# Tuning a nanobody against a NIPSNAP domain

The target is a NIPSNAP domain-containing protein from the Terrabacteria group, and the sequence shown may be a single domain of it. Its binding site lies between helices and a β-sheet, combining aromatic side chains with polar and charged ones. The binder is a nanobody (VHH) that reaches this site with its CDR2 and CDR3 loops and part of its framework.

Target sequence: MKVFHGTTWNVKPDRMGDFIKYCAKAAELHKSLGAEDVRLMSTIAGGPQTQFMYVMVVESEEAFGSLMKTLNNSAEWSALNKEFFADPCGEVVNASLRQDIFS

Starting nanobody: QVQLVETGGGSVQAGDSLTLSCAASERSISSLDLGWYRQVPGKEREPVAALQSLTGQTNYADSVEGRFTISRDNAKNTMYLRMSSLKPEDTAVYYCAAGQGSVIFPSFNYWGQGTQVTVSS

Backbone model:
Amino acid sequence: MKVFHGTTWNVKPDRMGDFIKYCAKAAELHKSLGAEDVRLMSTIAGGPQTQFMYVMVVESEEAFGSLMKTLNNSAEWSALNKEFFADPCGEVVNASLRQDIFS
Amino acid sequence: QVQLVETGGGSVQAGDSLTLSCAASERSISSLDLGWYRQVPGKEREPVAALQSLTGQTNYADSVEGRFTISRDNAKNTMYLRMSSLKPEDTAVYYCAAGQGSVIFPSFNYWGQGTQVTVSS
Repeated sequence: MKVFHGTTWNVKPDRMGDFIKYCAKAAELHKSLGAEDVRLMSTIAGGPQTQFMYVMVVESEEAFGSLMKTLNNSAEWSALNKEFFADPCGEVVNASLRQDIFS
Repeated sequence: QVQLVETGGGSVQAGDSLTLSCAASERSISSLDLGWYRQVPGKEREPVAALQSLTGQTNYADSVEGRFTISRDNAKNTMYLRMSSLKPEDTAVYYCAAGQGSVIFPSFNYWGQGTQVTVSS
């Protein structure tokens, strides 16, 4: 069934715009390489205002594994990660891979 | 929680090679993003190398690309930084780092105590 990979990020307050731009590029690439959907969500209430959640939806566990292999071989992905790594604007608080029981 | 301990630092001459080790405990490194940072006194910590656990992808700072290699041995629960063609500019305290695996960018929450690398002309 569909799987959801979610990561929660704490982002530096003065770098939230940069983080959103990085995630927009990552989302476009993830979708072009087989992700069914990608969402980037900010906190309205119930946590830090600098906290974001990035969710990637793929159609199966097999599709998730294939996407990870494709990303490893992607020059565009490597370039994006290198740019983020040079001056990181946030850190991961939590990550999960879950399946949608209703799908 | 992950405990990280660096070893292998020391003094070497320009052009030499050196391998740093970072032993992890309490948790397997196979599911973690891994990294190395360095810091010169009076300056901010700077990124050196990263390995993204989910994709296997590695990234390096421009100043070390082609000379340094990050790797891991899951059986020993240890990550490494192999440094070759060392330059005086590589003199710093080196920190290993680890964090929860991510599908987008490697990120680090756990840090070692650091090991000194000194490269003489």

All structures and binding outcomes here are computational predictions, and none has been measured. Residues are numbered sequentially along each chain, not by an antibody scheme. Each step mutates the baseline, the best design up to that point. Residues belong to the nanobody unless marked as the target's.

## Step 1: F105I/P106F/S107N

All three positions are in CDR3. F105 sits among target W9, Y22, L80, N81 and F84, while P106 grazes target N81 and F84. S107 rests against target W9, E91 and V92, hydrogen-bonding to the V92 backbone.

The variant underperforms the starting design in silico and yields no reliable model of the complex. Removing a ring from an aromatic pocket while enlarging its neighbors may spoil the loop's fit.

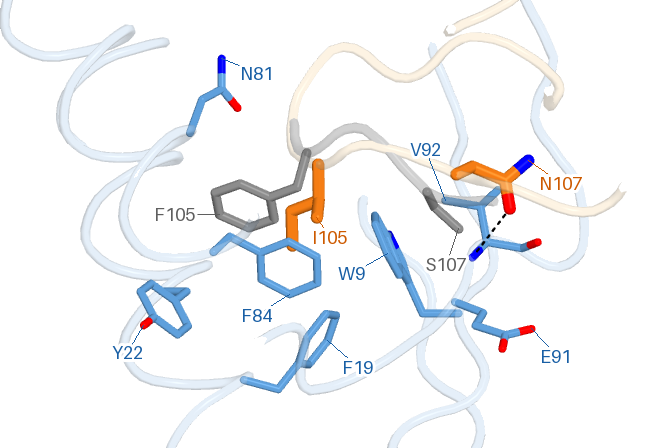
F105I and S107N near target W9, Y22, F84 and E91, with old side chains in gray, new ones in orange and target residues in blue. The close-ups each come from a single predicted structure, whose polar contacts are dashed; the description keeps to bonds found in a majority of the models.

## Step 2: V103T/P106G

V103 contacts target H5, Y54, M56 and M68, and its backbone hydrogen-bonds to target H30. P106 lies at the edge of the interface.

This pair also underperforms in silico, with no dependable binding pose. Threonine may bring a hydroxyl into largely nonpolar surroundings, and glycine may loosen the loop.

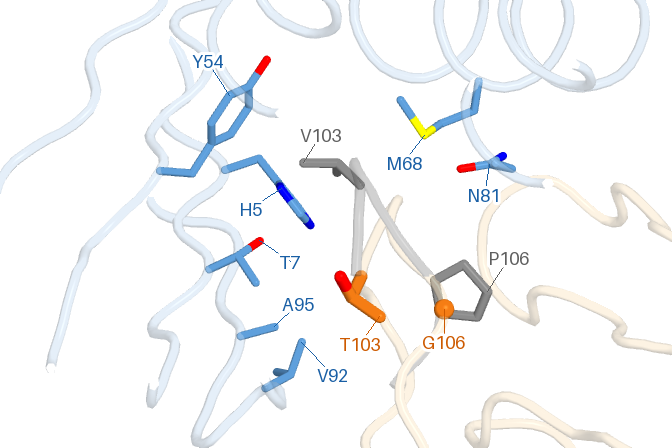
V103T and P106G with target H5, Y54, M68 and N81.

## Step 3: T55S/V103I/I104L

T55, in CDR2, touches target L71 and N72 and makes a backbone hydrogen bond to N72. V103 lies by target M56 and M68, and I104 meets target W9, Y54 and W77.

In silico, the variant outperforms the baseline by a wide margin and replaces it. S55 keeps the backbone bond, I103 reaches target L71 while giving up Y54 and H30, and L104 stays against target W9 and Y54. Elsewhere, Q52 and Q57 gain hydrogen bonds, though N59 loses contacts. Reshaping the hydrophobic tip of CDR3 may seat both loops better, but this step cannot credit any one mutation.

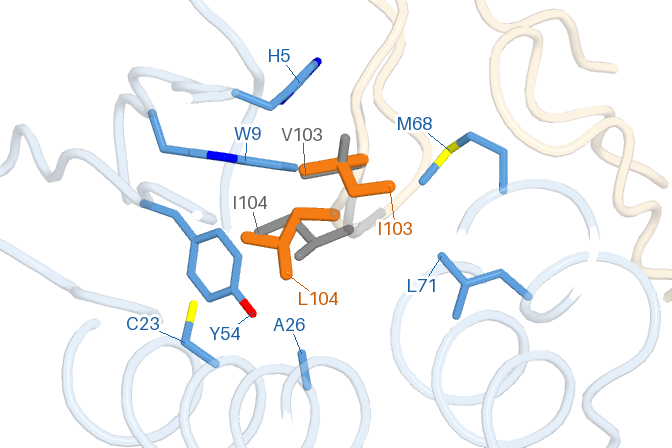
V103I and I104L among target H5, W9, Y54, M68 and L71.

## Step 4: Q57L/P106S

Q57, in CDR2, hydrogen-bonds to target L71, N72, S74, S78 and N81 and lies against W77. P106 now leans on target N81.

The pair outperforms the baseline in silico, so both mutations are carried forward. L57 keeps the backbone bond to target N72 and rests on S78 and N81, while S106 only brushes target W9 and F84. Glutamine's side-chain bonds seem dispensable, perhaps because leucine covers the helix surface without the cost of stripping water from an amide. Serine may contribute too.

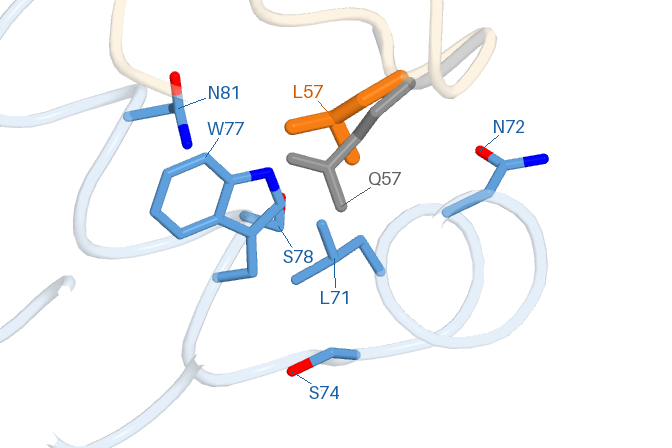
Q57L beside target N72, W77, S78 and N81.

## Step 5: S55V/S102E/I103V

S55 holds its backbone bond to target N72. In CDR3, S102 skims target H5, T7, W9 and V92, and I103 contacts target H5, M56 and M68.

The result underperforms badly in silico. V55 touches target L71 and N72, and E102 makes a backbone bond to target H5. However, V103 moves over to target T7 and V92, and L104 loses target W9 and Y54. A larger, charged residue at 102 may push the loop tip out of place.

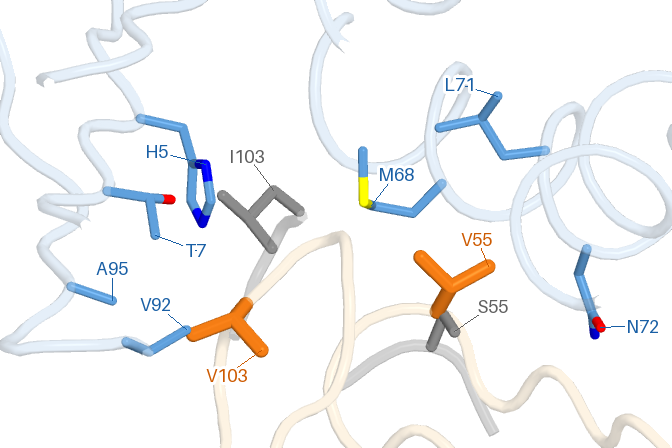
I103V and S55V near target T7, M68, N72 and V92, with the old binder laid onto the new pose.

## Step 6: L54R/G56Q/F105W

In CDR2, L54 rests on target H5 and G56 grazes target N72. F105 fills the pocket lined by target W9, Y22, W77, L80, N81 and F84.

Here the variant heavily underperforms the baseline in silico. The nanobody shifts, and neither R54 nor Q56 finds a stable contact. W105 hydrogen-bonds to target Y22 but leaves L80, N81 and F84, and S55 loses its bond to target N72. Tryptophan may be too large to sit where phenylalanine does.

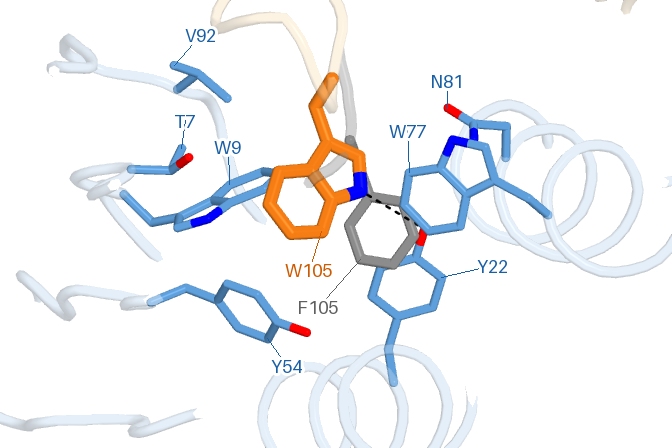
F105W with target T7, W9, Y22, Y54 and W77.

## Step 7: L54I/F105D/F108W

L54 contacts target H5, F105 occupies its aromatic pocket, and F108 in CDR3 lightly touches target F85 and E91.

The combination underperforms severely in silico, and no credible complex emerges. Aspartate is the likeliest culprit, since burying a charge among nonpolar side chains is costly.

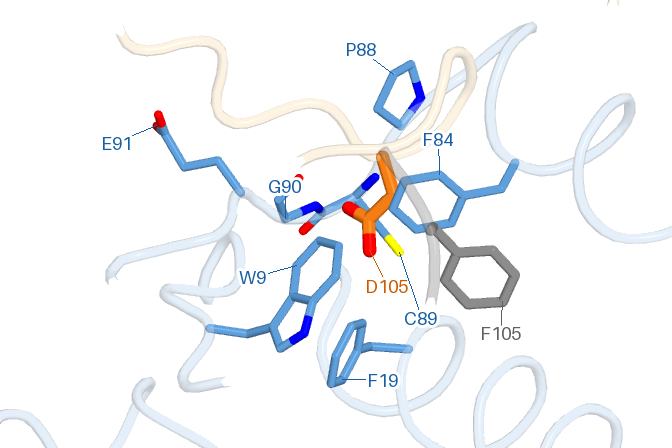
F105D near target W9, F19 and F84, with the variant laid onto the earlier design's pose.

## Step 8: Q52T/F105M

Q52, in CDR2, hydrogen-bonds to target W77 and N81, which also border F105.

In silico, this variant underperforms by a large margin. T52 loses both bonds. M105 keeps target Y22, N81 and F84 but loses W9, W77 and L80. Threonine is probably too short, and methionine a poor substitute for a flat ring.

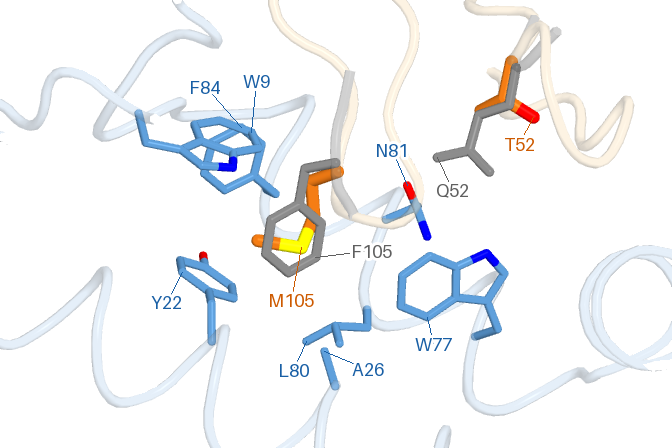
F105M and Q52T with target W9, Y22, W77, N81 and F84.

## Step 9: A50L/S102F

A50, in CDR2, lies against target F85, while S102 only skims the target's sheet.

The larger pair strongly underperforms in silico. L50 still meets target F85 and F102 rests on target H5, so the contacts do not explain the drop. One or both positions may lack room.

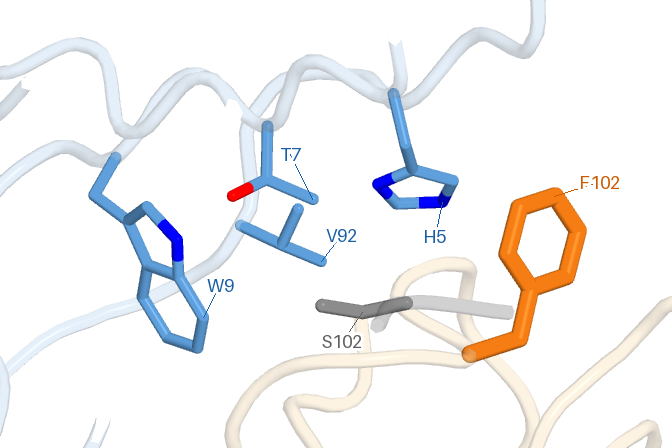
S102F beside target H5, T7, W9 and V92.

## Step 10: A50V/S102Y

The same positions change again: A50 by target F85, and S102 near target H5, T7, W9 and V92.

Once more the variant underperforms sharply in silico. V50 keeps target F85 and Y102 reaches target T7, V92 and A95, but L54 loses target H5. Glutamate, phenylalanine and tyrosine at 102 all accompany large losses, suggesting a preference for a small residue, though none is tried alone.

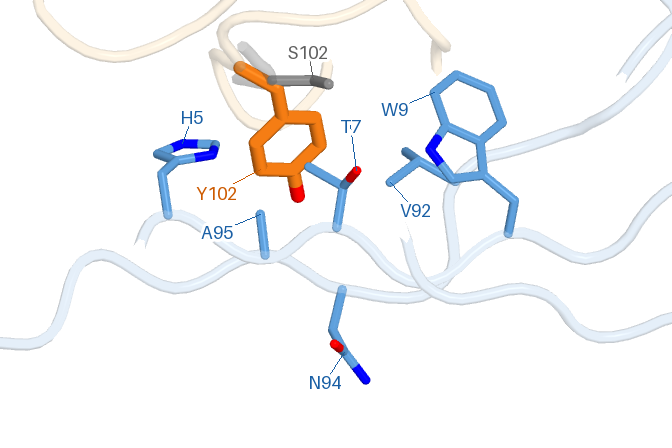
S102Y with target T7, V92 and A95.

## Step 11: Q100Y/F105L

Q100, in CDR3, touches target A95, and F105 sits between target W9, Y22 and F84.

This design greatly underperforms the baseline in silico and has no trustworthy pose. Leucine's nonpolar character may not be enough for a pocket that suits a ring, although Y100 could share the blame.

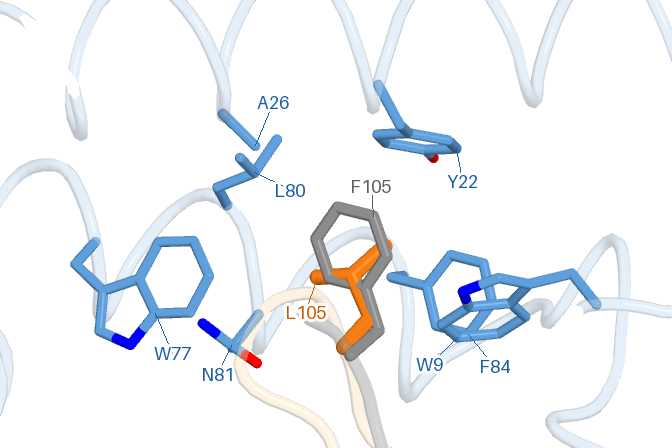
F105L among target W9, Y22, W77, L80 and F84.

## Step 12: G56D/S107N

G56 sits just within reach of target N72. S107 contacts target E91 and hydrogen-bonds to the backbone of target V92.

The pair underperforms in silico, and the loss is large. D56 gains no real contact, N107 stays by target E91 without the V92 bond, and Q100 loses target A95. Serine's short hydroxyl probably suits the strand edge better, and the CDR2 turn may need glycine's flexibility.

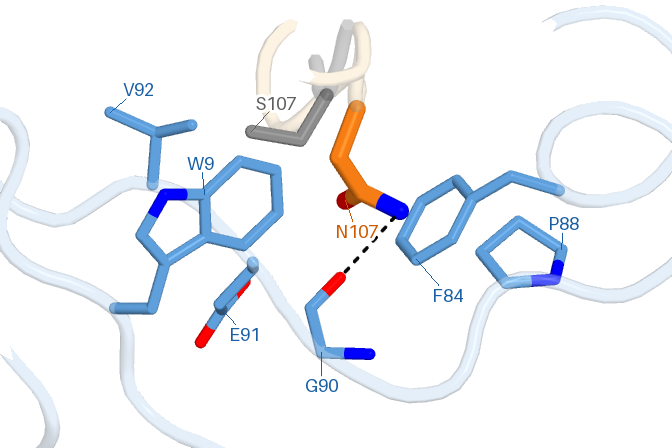
S107N next to target W9, E91 and V92.

## Step 13: S55T/I103V

These mutations restore two starting residues. S55 bonds through its backbone to target N72, and I103 contacts target H5, M56 and M68.

The variant performs on a par with the baseline in silico and is not carried forward. T55 touches target M68, L71 and N72, while V103 fits the nonpolar patch and regains its backbone bond to target H30. This points indirectly to I104L as the main gain in step 3, though the background has since changed. It also makes V103 alone an unlikely cause of the loss in step 5.

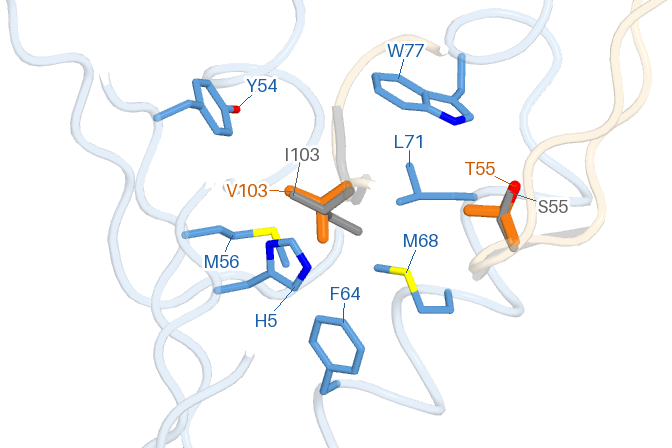
I103V and S55T with target H5, Y54, M56, M68 and L71.

## Step 14: L54I/L104F/S107R

L54 meets target H5, L104 lies against target W9 and Y54, and S107 bonds to the target V92 backbone.

A steep loss follows: the variant underperforms in silico, with no convincing placement on the target. Phenylalanine may crowd the space at 104, and arginine is unlikely to reproduce serine's short hydrogen bond.

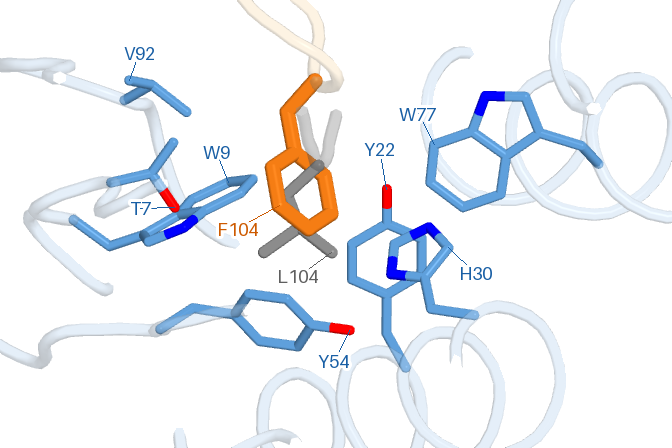
L104F near target W9, Y22, Y54 and W77.

## Step 15: N59Y/G101A

N59, in CDR2, touches target N81 and K82 and hydrogen-bonds to the target S78 backbone. G101, in CDR3, grazes target A95.

This pair outperforms the baseline in silico and takes its place. Y59 gives up the hydrogen bond but keeps target N81 and K82 and reaches F85. A101 remains peripheral. The ring plausibly covers more of the helix, while alanine may stiffen CDR3, and their effects cannot be separated.

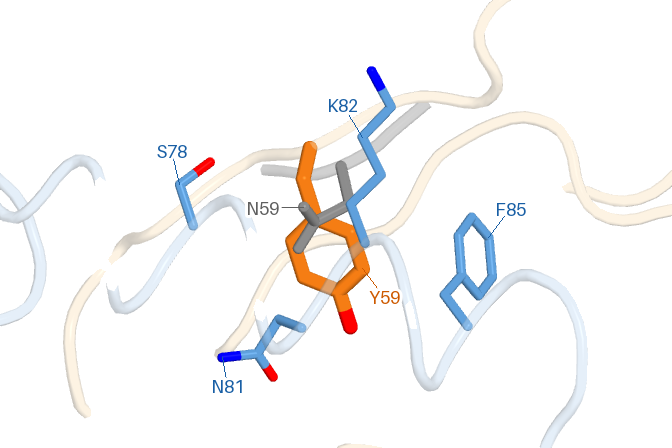
N59Y with target S78, N81, K82 and F85.

## Step 16: L57V/L104K

L57 lies across target N72, W77, S78 and N81, and L104 contacts target W9 and Y54.

The variant underperforms markedly in silico, leaving no reliable complex to inspect. Lysine probably brings a charge into a hydrophobic space, and valine may cover less of the helix.

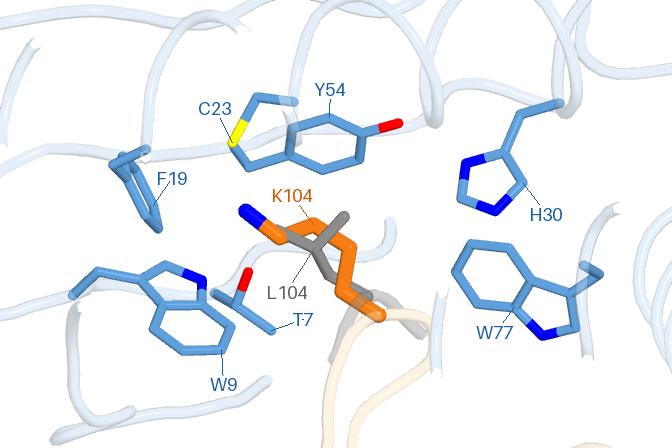
L104K among target W9, H30, Y54 and W77.

## The final design

The best design comes from step 15 and carries T55S/Q57L/N59Y/G101A/V103I/I104L/P106S. It far outperforms the starting nanobody in silico, and its interface is predicted with confidence.

Final sequence: QVQLVETGGGSVQAGDSLTLSCAASERSISSLDLGWYRQVPGKEREPVAALQSLSGLTYYADSVEGRFTISRDNAKNTMYLRMSSLKPEDTAVYYCAAGQASILFSSFNYWGQGTQVTVSS

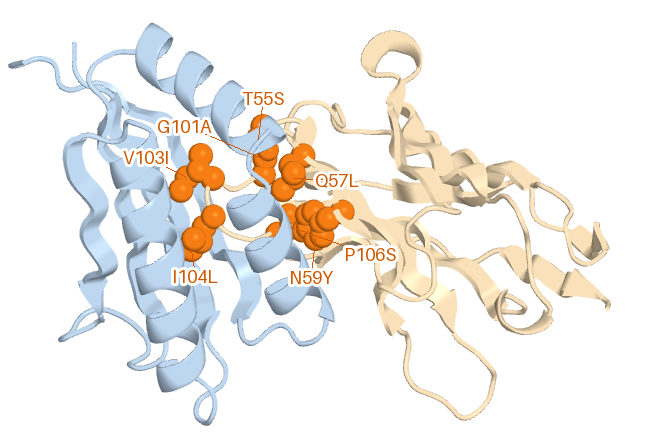
The final complex, with the target in pale blue, the nanobody in pale orange and side chains that differ from the start as orange spheres.

## What this target wants

The predictions favor a hydrophobic CDR3 tip of the right shape. Position 103 takes isoleucine or valine against target M56 and M68, and 104 does best with leucine against target W9 and Y54. Position 105 favors phenylalanine among target W9, Y22, W77 and F84. Every variant replacing it underperforms, although each carries other mutations.

Along the target's helices, the models favor serine or threonine at 55, leucine at 57 and tyrosine at 59. Y37, P47, A50 and F108 join Y59 around target F85, and L54 covers target H5.

Polar contacts frame this core: Q52 with target W77 and N81, S107 with the target V92 backbone, N109 with target E91, and salt bridges from D62 and E65 to target K82.

The predictions argue against charges at 104 or 105, a large ring at 104, and larger side chains at 50, 56, 102 or 107. Because the mutations come in groups, these preferences remain inferences.